Scientist: The target is a DUF4160 domain-containing protein: MSPIISTFFGIIVRLQFELVGKHHLPLVHAEYQEYEISIDFEGDVLAGTFPKKQLKVLQAWVELHKDELQANWKVYQEEGTWFKIDPIGKI

The starting minibinder is: SNRKFMLLFLALFEVLLEDKRYALKVPELMRMIAEKNGVDSPRAKRLIAEAEELARRIIASDDAKEERKEALEKGAELLEVIYGNQ

Structure prediction before any mutation:
Amino acid sequence: MSPIISTFFGIIVRLQFELVGKHHLPLVHAEYQEYEISIDFEGDVLAGTFPKKQLKVLQAWVELHKDELQANWKVYQEEGTWFKIDPIGKI
Amino acid sequence: SNRKFMLLFLALFEVLLEDKRYALKVPELMRMIAEKNGVDSPRAKRLIAEAEELARRIIASDDAKEERKEALEKGAELLEVIYGNQ
Repeated sequence: MSPIISTFFGIIVRLQFELVGKHHLPLVHAEYQEYEISIDFEGDVLAGTFPKKQLKVLQAWVELHKDELQANWKVYQEEGTWFKIDPIGKI
Repeated sequence: SNRKFMLLFLALFEVLLEDKRYALKVPELMRMIAEKNGVDSPRAKRLIAEAEELARRIIASDDAKEERKEALEKGAELLEVIYGNQ
């Protein structure tokens, strides 16, 4: 159950966790058309593929909002709540 | 590396400038990126102001090909100031 935290340019972004051993590792899961991708908060691709242009857009969004992503993950882990993060292009 | 960030943000600026509804987001992002990197120089301020003027012209025009090119060039120049040989 991964909350949608932003949408922009046809990209849907979710906070998600990948279990590695006993730990949940925070990541961004994103969807664009038929493509899915998981990237970490440093922008490194963990799994999946995106078209090159959309991947760059997503990676830029992650870099711009890295602190908010880290805060959102912490609140979600500690309190089960989450918040939306401003999309690229929101006026 | 710094070159990776330059390429990422430049690609983002290009996407935003293609849709005039988002043209003003580009100077806003230029300002945010400059602030995050501690860049507050007259050159950076001028580049941001010029990009804002171009974005307003893009919004006001049905044909803004040259303004989009110029705005992207201002963005690229600012990214070079921020991420170039610092």

All structures and effects on binding here are computed predictions, not measured results.

In the first trial, would you expect Y to K at binder position 22, with M to Q at position 32, to loosen the binder's hold?

Colleague: Yes, the predicted hold loosens. Both positions lie in helix 2, but neither design docks reliably, so contacts offer no explanation. The start remains the baseline.

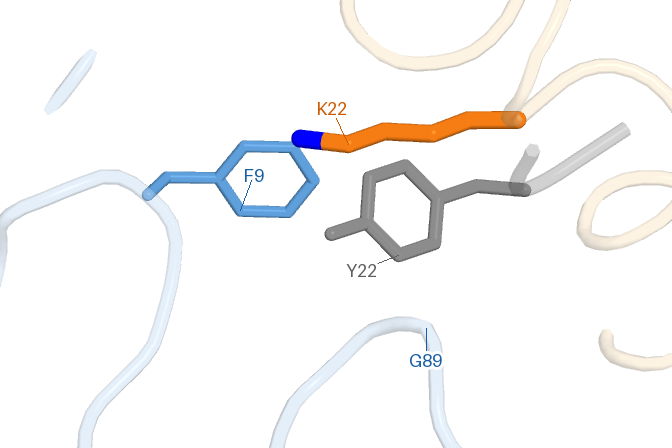
Y to K at position 22, with the old side chain gray, the new one orange, and target F9 and G89 blue. The close-ups each come from a single predicted structure, whose polar contacts are dashed; some don't hold up in repeat predictions, and the text doesn't count them.

Scientist: Where does K to Y at position 36 stand against the baseline?

Colleague: Behind it in predicted binding. With an aromatic ring replacing this helix 2 lysine, the binder still has no dependable placement to interpret.

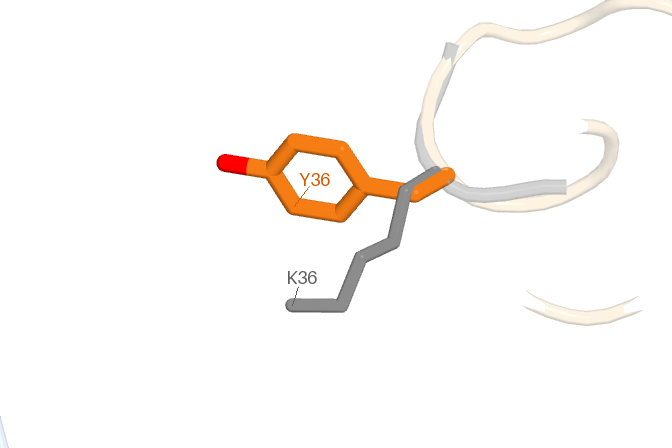
K to Y at position 36, with the old binder overlaid on the new pose.

Scientist: Does F to G at position 9 enhance binding?

Colleague: No, it reduces predicted binding. Glycine removes a large side chain and may destabilize helix 1, though the docking is too uncertain to identify lost contacts.

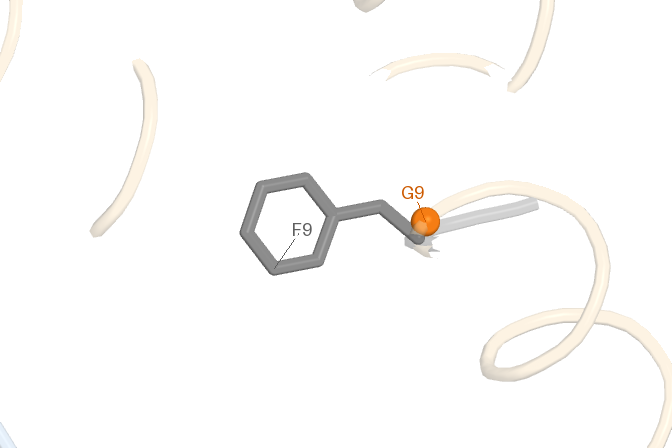
F to G at position 9, with the old binder overlaid on the new pose.

Scientist: Would L to V at position 29 count as affinity-maturing?

Colleague: Yes, predicted affinity rises greatly, and this becomes the baseline. The binder now adopts a credible pose, with V29 in helix 2 against target L64. Valine is still hydrophobic but shorter, which may let the surfaces fit together.

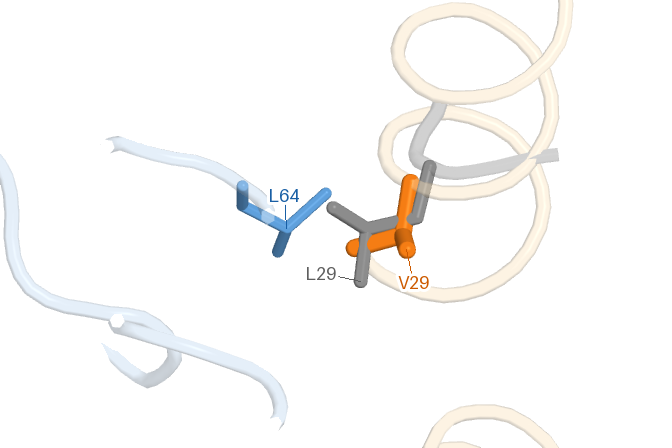
L to V at position 29, beside target L64.

Scientist: Would F to H at position 9, K to G at position 25 and M to I at position 32 loosen the hold?

Colleague: Yes, the modelled hold is far looser. Binder F9 lies against target A60, E63 and L64, while histidine keeps only L64. In helix 2, glycine loses the hydrogen bond to target K90's backbone, and isoleucine merely grazes target L64, where methionine packs. Any of these losses could matter.

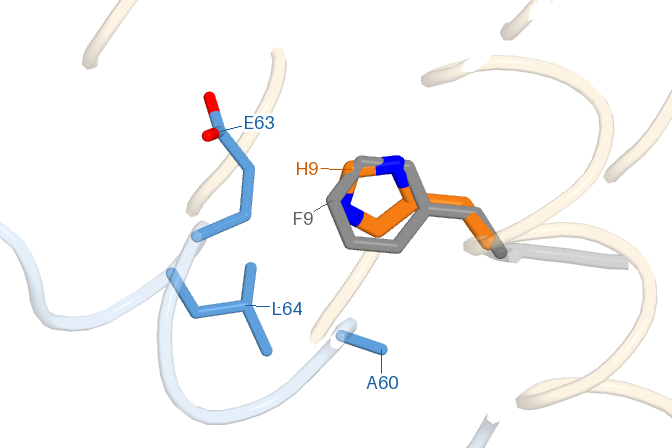
F to H at position 9, beside target A60, E63 and L64.

Scientist: Where do Y to K at position 22, V to L at position 29 and A to L at position 71 leave the binder?

Colleague: Far behind the baseline, as predicted. Position 22 keeps target G89 and I91 but loses target F9. Binder L29 still meets target L64, yet binder F9 no longer does, perhaps through crowding. Position 71, in helix 4, makes no consistent contact either way.

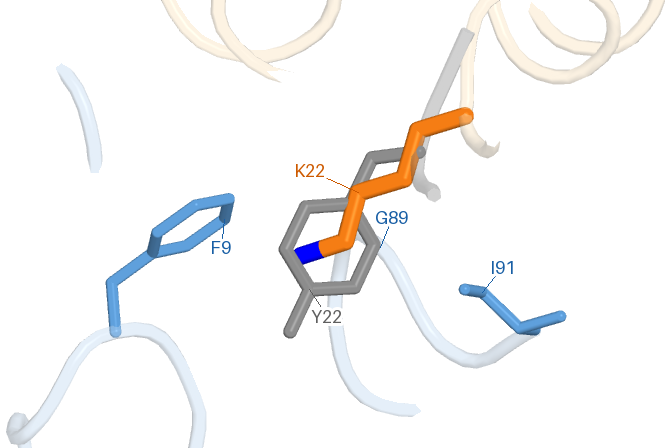
Y to K at position 22, beside target F9, G89 and I91.

Scientist: Does K to P at position 36 enhance binding?

Colleague: No, computed binding falls. The lysine only brushes target E63, and proline has no lasting contact. Lacking a backbone amide hydrogen, proline may also disturb helix 2.

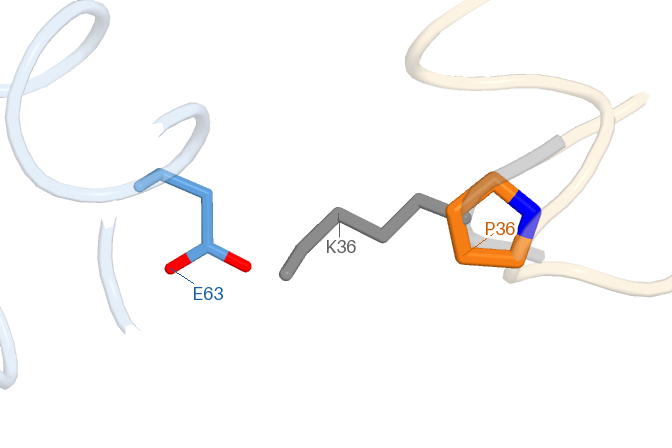
K to P at position 36, near target E63.

Scientist: Would Y to K at position 22 alone mature affinity?

Colleague: No, predicted affinity erodes sharply. Tyrosine rests against target F9, G89 and I91, whereas the lysine variant cannot be placed reliably. A flexible, positive side chain seems a poor substitute for a ring on that nonpolar patch.

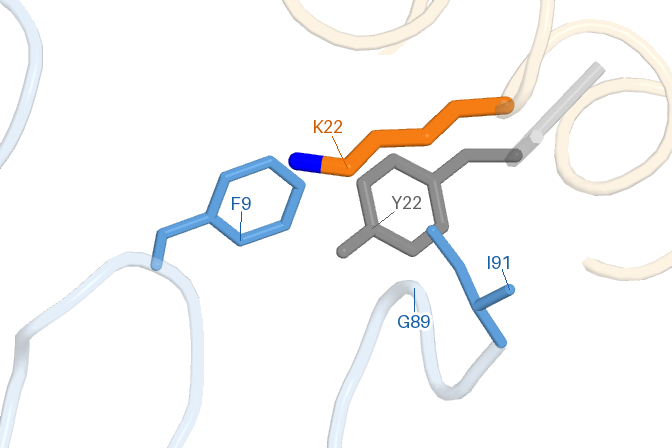
Y to K at position 22, with target F9, G89 and I91.

Scientist: Would you expect E to K at position 18 to loosen the hold?

Colleague: Yes, it loosens in the prediction. Binder E18, in helix 1, forms a salt bridge with target K53. Reversing the charge removes that attraction and supplies no replacement contact, which probably explains the loss.

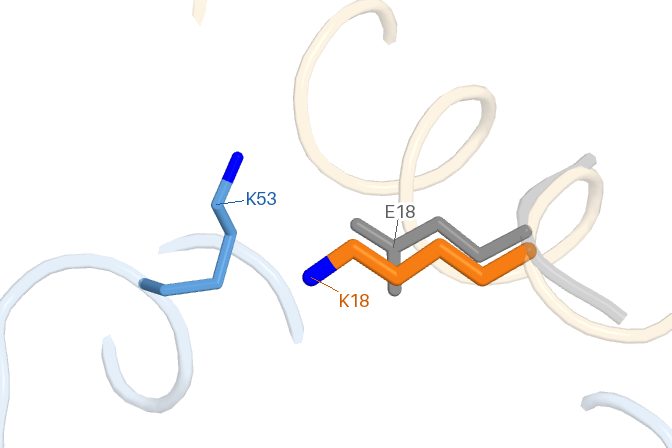
E to K at position 18, near target K53.

Scientist: Where does F to E at position 9, with L to F at position 12, stand?

Colleague: Far behind in predicted binding, and without a trustworthy pose. In the baseline's helix 1, F9 covers target A60, E63 and L64, and L12 meets target A60 and I88. Glutamate may repel target E63, and phenylalanine may be too bulky, but this trial cannot separate them.

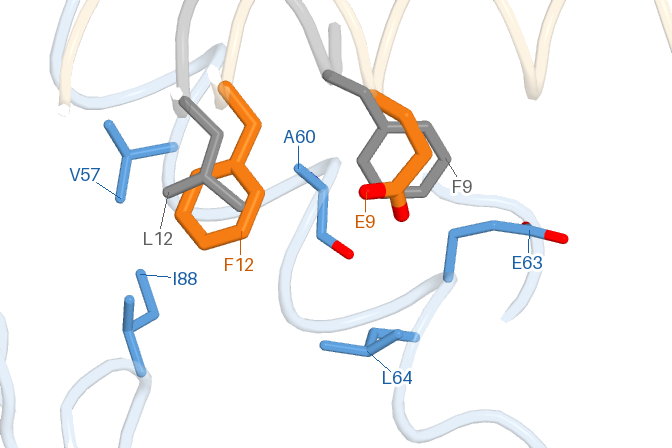
F to E at position 9 and L to F at position 12, with target V57, A60, E63, L64 and I88.

Scientist: Does V to L at position 15, with E to V at position 18, enhance binding?

Colleague: No, expected binding declines. Position 15, in helix 1, keeps target F9 and V57 but loses target K53, and position 18 gives up its salt bridge to that same lysine. Both changes withdraw from target K53, so either could contribute.

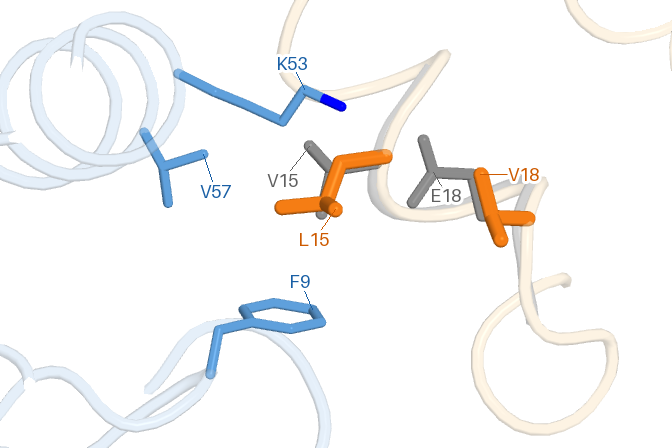
V to L at position 15 and E to V at position 18, with target F9, K53 and V57.

Scientist: Would F to K at position 5, with Y to D at position 22, be affinity-maturing?

Colleague: Yes, predicted affinity improves, and both changes join the baseline. Binder K5, in helix 1, keeps the packing against target E63 and adds a salt bridge to it. Binder D22 trades tyrosine's packing for a salt bridge with target K53, which lysine there could not make. Matching charges plausibly helps, though neither change is tested alone.

The pose also shifts. Binder L12 leaves target I88 for K56 and V57, binder L8 loses target K56, and target F9 gains binder K25 while losing binder V15.

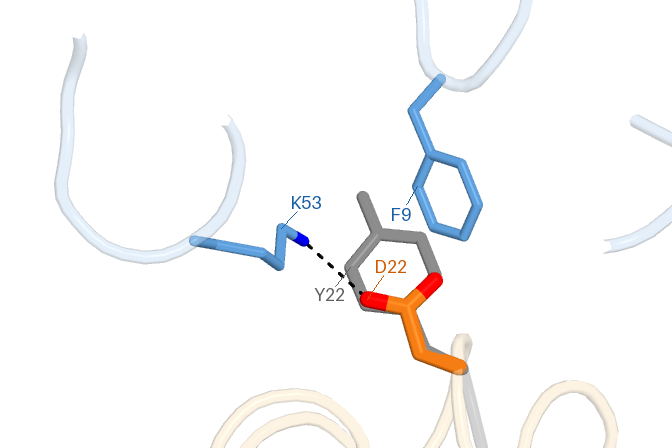
Y to D at position 22, near target F9 and K53, with the old binder overlaid on the new pose.

Scientist: Would E to K at position 18, with I to L at position 33, loosen the hold?

Colleague: Yes, the predicted hold weakens greatly. Direct contacts don't explain it: position 18 now has no stable partner either way, and both residues at 33, in helix 2, meet target L64. Elsewhere, binder L12 loses target K56 and binder M32 loses target I88, while binder K4 and E28 gain target D44 and G89, respectively.

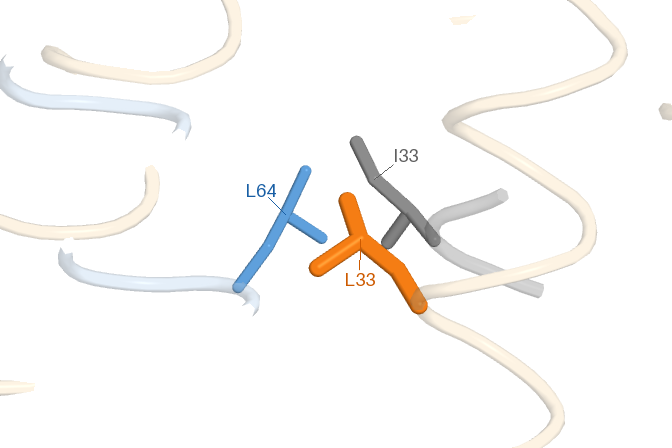
I to L at position 33, beside target L64.

Scientist: How does L to F at position 8, with V to L at position 29, compare with the baseline?

Colleague: It falls behind in modelled binding. Position 8, in helix 1, keeps target Q59 and E63 but loses A60, while position 29 stays on target I88. Binder F9 loses target E63, although binder K4 gains bonds to target E42. The larger side chains may fit less snugly.

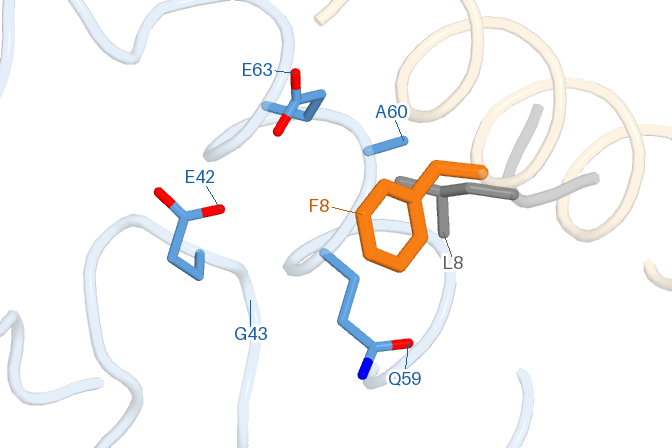
L to F at position 8, with target E42, G43, Q59, A60 and E63.

Scientist: Do L to T at position 8, V to Q at position 15 and M to V at position 32 enhance binding?

Colleague: Yes, predicted binding improves, and all three enter the baseline. Binder T8 keeps target A60 and E63 while releasing Q59, and binder V32 retains target I88. Binder Q15 reaches target K52, K53 and K56, where valine meets only K53, so a longer, polar side chain may suit this lysine cluster.

Binder K4 also gains a salt bridge and backbone hydrogen bond with target E42, while binder F9, A11 and L16 each give up some packing. The credit belongs to the combination.

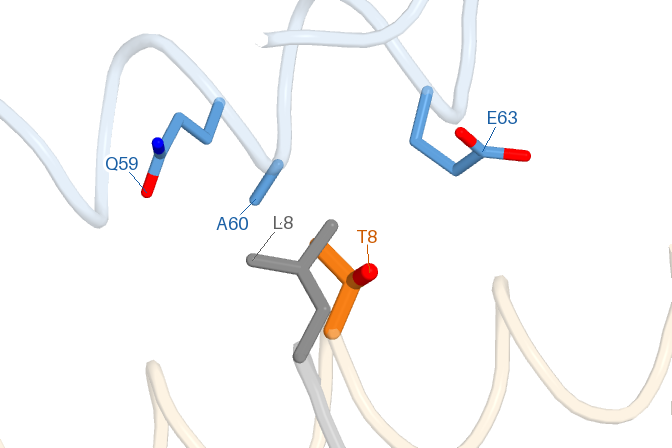
L to T at position 8, beside target Q59, A60 and E63.

Scientist: Would L to E at position 12 mature affinity?

Colleague: No, computed affinity drops steeply, and the docking becomes uncertain. Binder L12 nestles against target K56, V57 and A60. Burying a charge there is probably costly, even with a lysine nearby.

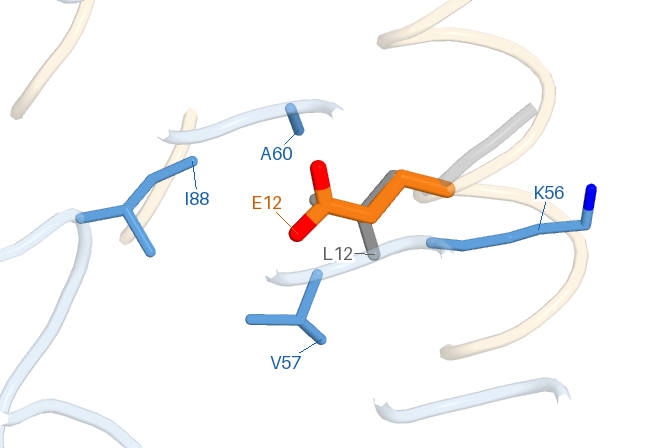
L to E at position 12, overlaid on the baseline pose with target K56, V57, A60 and I88.

Scientist: Would L to D at position 12, with D to R at position 19, loosen the hold?

Colleague: Yes, the expected hold is much looser, again with no reliable pose. Aspartate probably suits leucine's site as poorly as glutamate does. Binder D19, in a loop, only skims target K53, but arginine could add repulsion there.

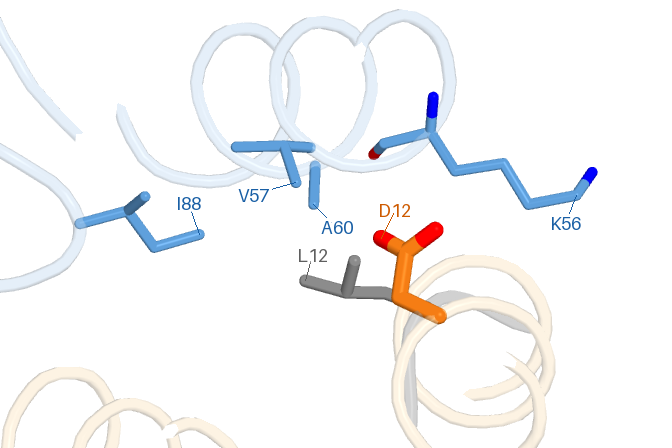
L to D at position 12, overlaid on the baseline pose with target K56, V57, A60 and I88.

Scientist: Where do K to R at position 4, Q to I at position 15 and V to L at position 29 leave the binder?

Colleague: Behind the baseline in predicted binding, with a shifted pose. Binder R4, in helix 1, hydrogen-bonds to the backbone of target E42 and G43, and the salt bridge moves from target E42 to D44. Binder I15 keeps target K53 and gains V57 but loses K52 and K56. Position 29 trades target F9 and I88 for I91. No single change can be blamed.

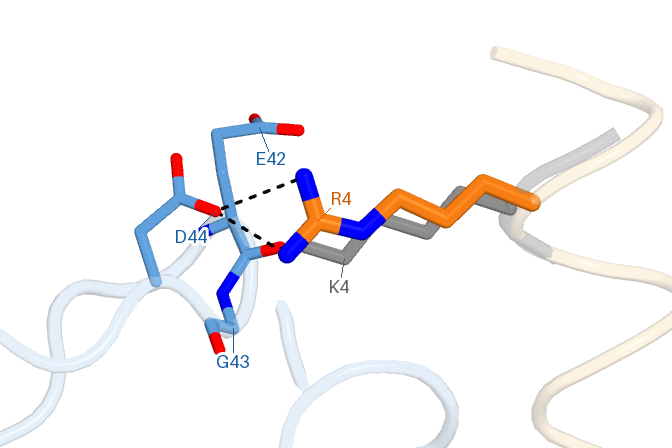
K to R at position 4, near target E42, G43 and D44, with the old binder overlaid on the new pose.

Scientist: Which design ranks best overall?

Colleague: The one carrying K5, T8, Q15, D22, V29 and V32, with a confident modelled interface and predicted binding far above the start: SNRKKMLTFLALFEQLLEDKRDALKVPEVMRVIAEKNGVDSPRAKRLIAEAEELARRIIASDDAKEERKEALEKGAELLEVIYGNQ

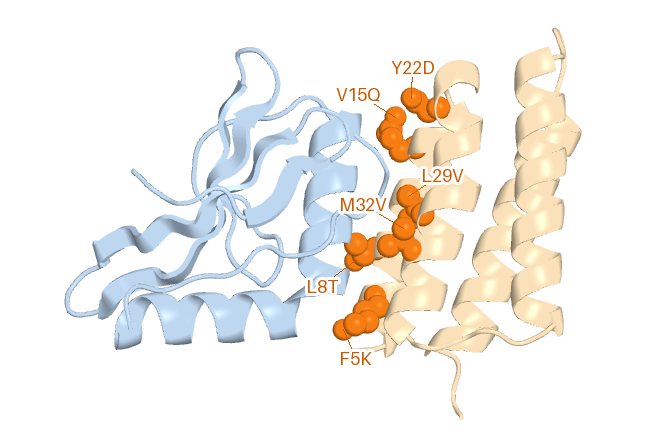
The final complex, with the target pale blue, the binder pale orange and side chains differing from the start as orange spheres.

Scientist: What does this target want from a binder?

Colleague: The predictions favor a hydrophobic center on two binder helices. Binder F9 covers target A60 and L64, and binder L12 fits against target K56, V57 and A60. Binder V29 and V32 meet target I88, and binder I33 meets target L64. Valine over leucine at 29 is the only gain isolated as a single change.

Around that center, they favor complementary polar side chains: binder K4, K5 and K36 pair with target E42, E63 and E68, respectively, binder D22 pairs with target K53, and binder Q15 lies along the target's lysine cluster. A small threonine fits at position 8. Support for these comes mostly from contacts and combined changes.

They disfavor an acid at binder position 12, leucine at 29, lysine at 18 or 22, and proline or tyrosine at 36. Every variant replacing binder F9 also ranks lower, so the predictions favor keeping that ring.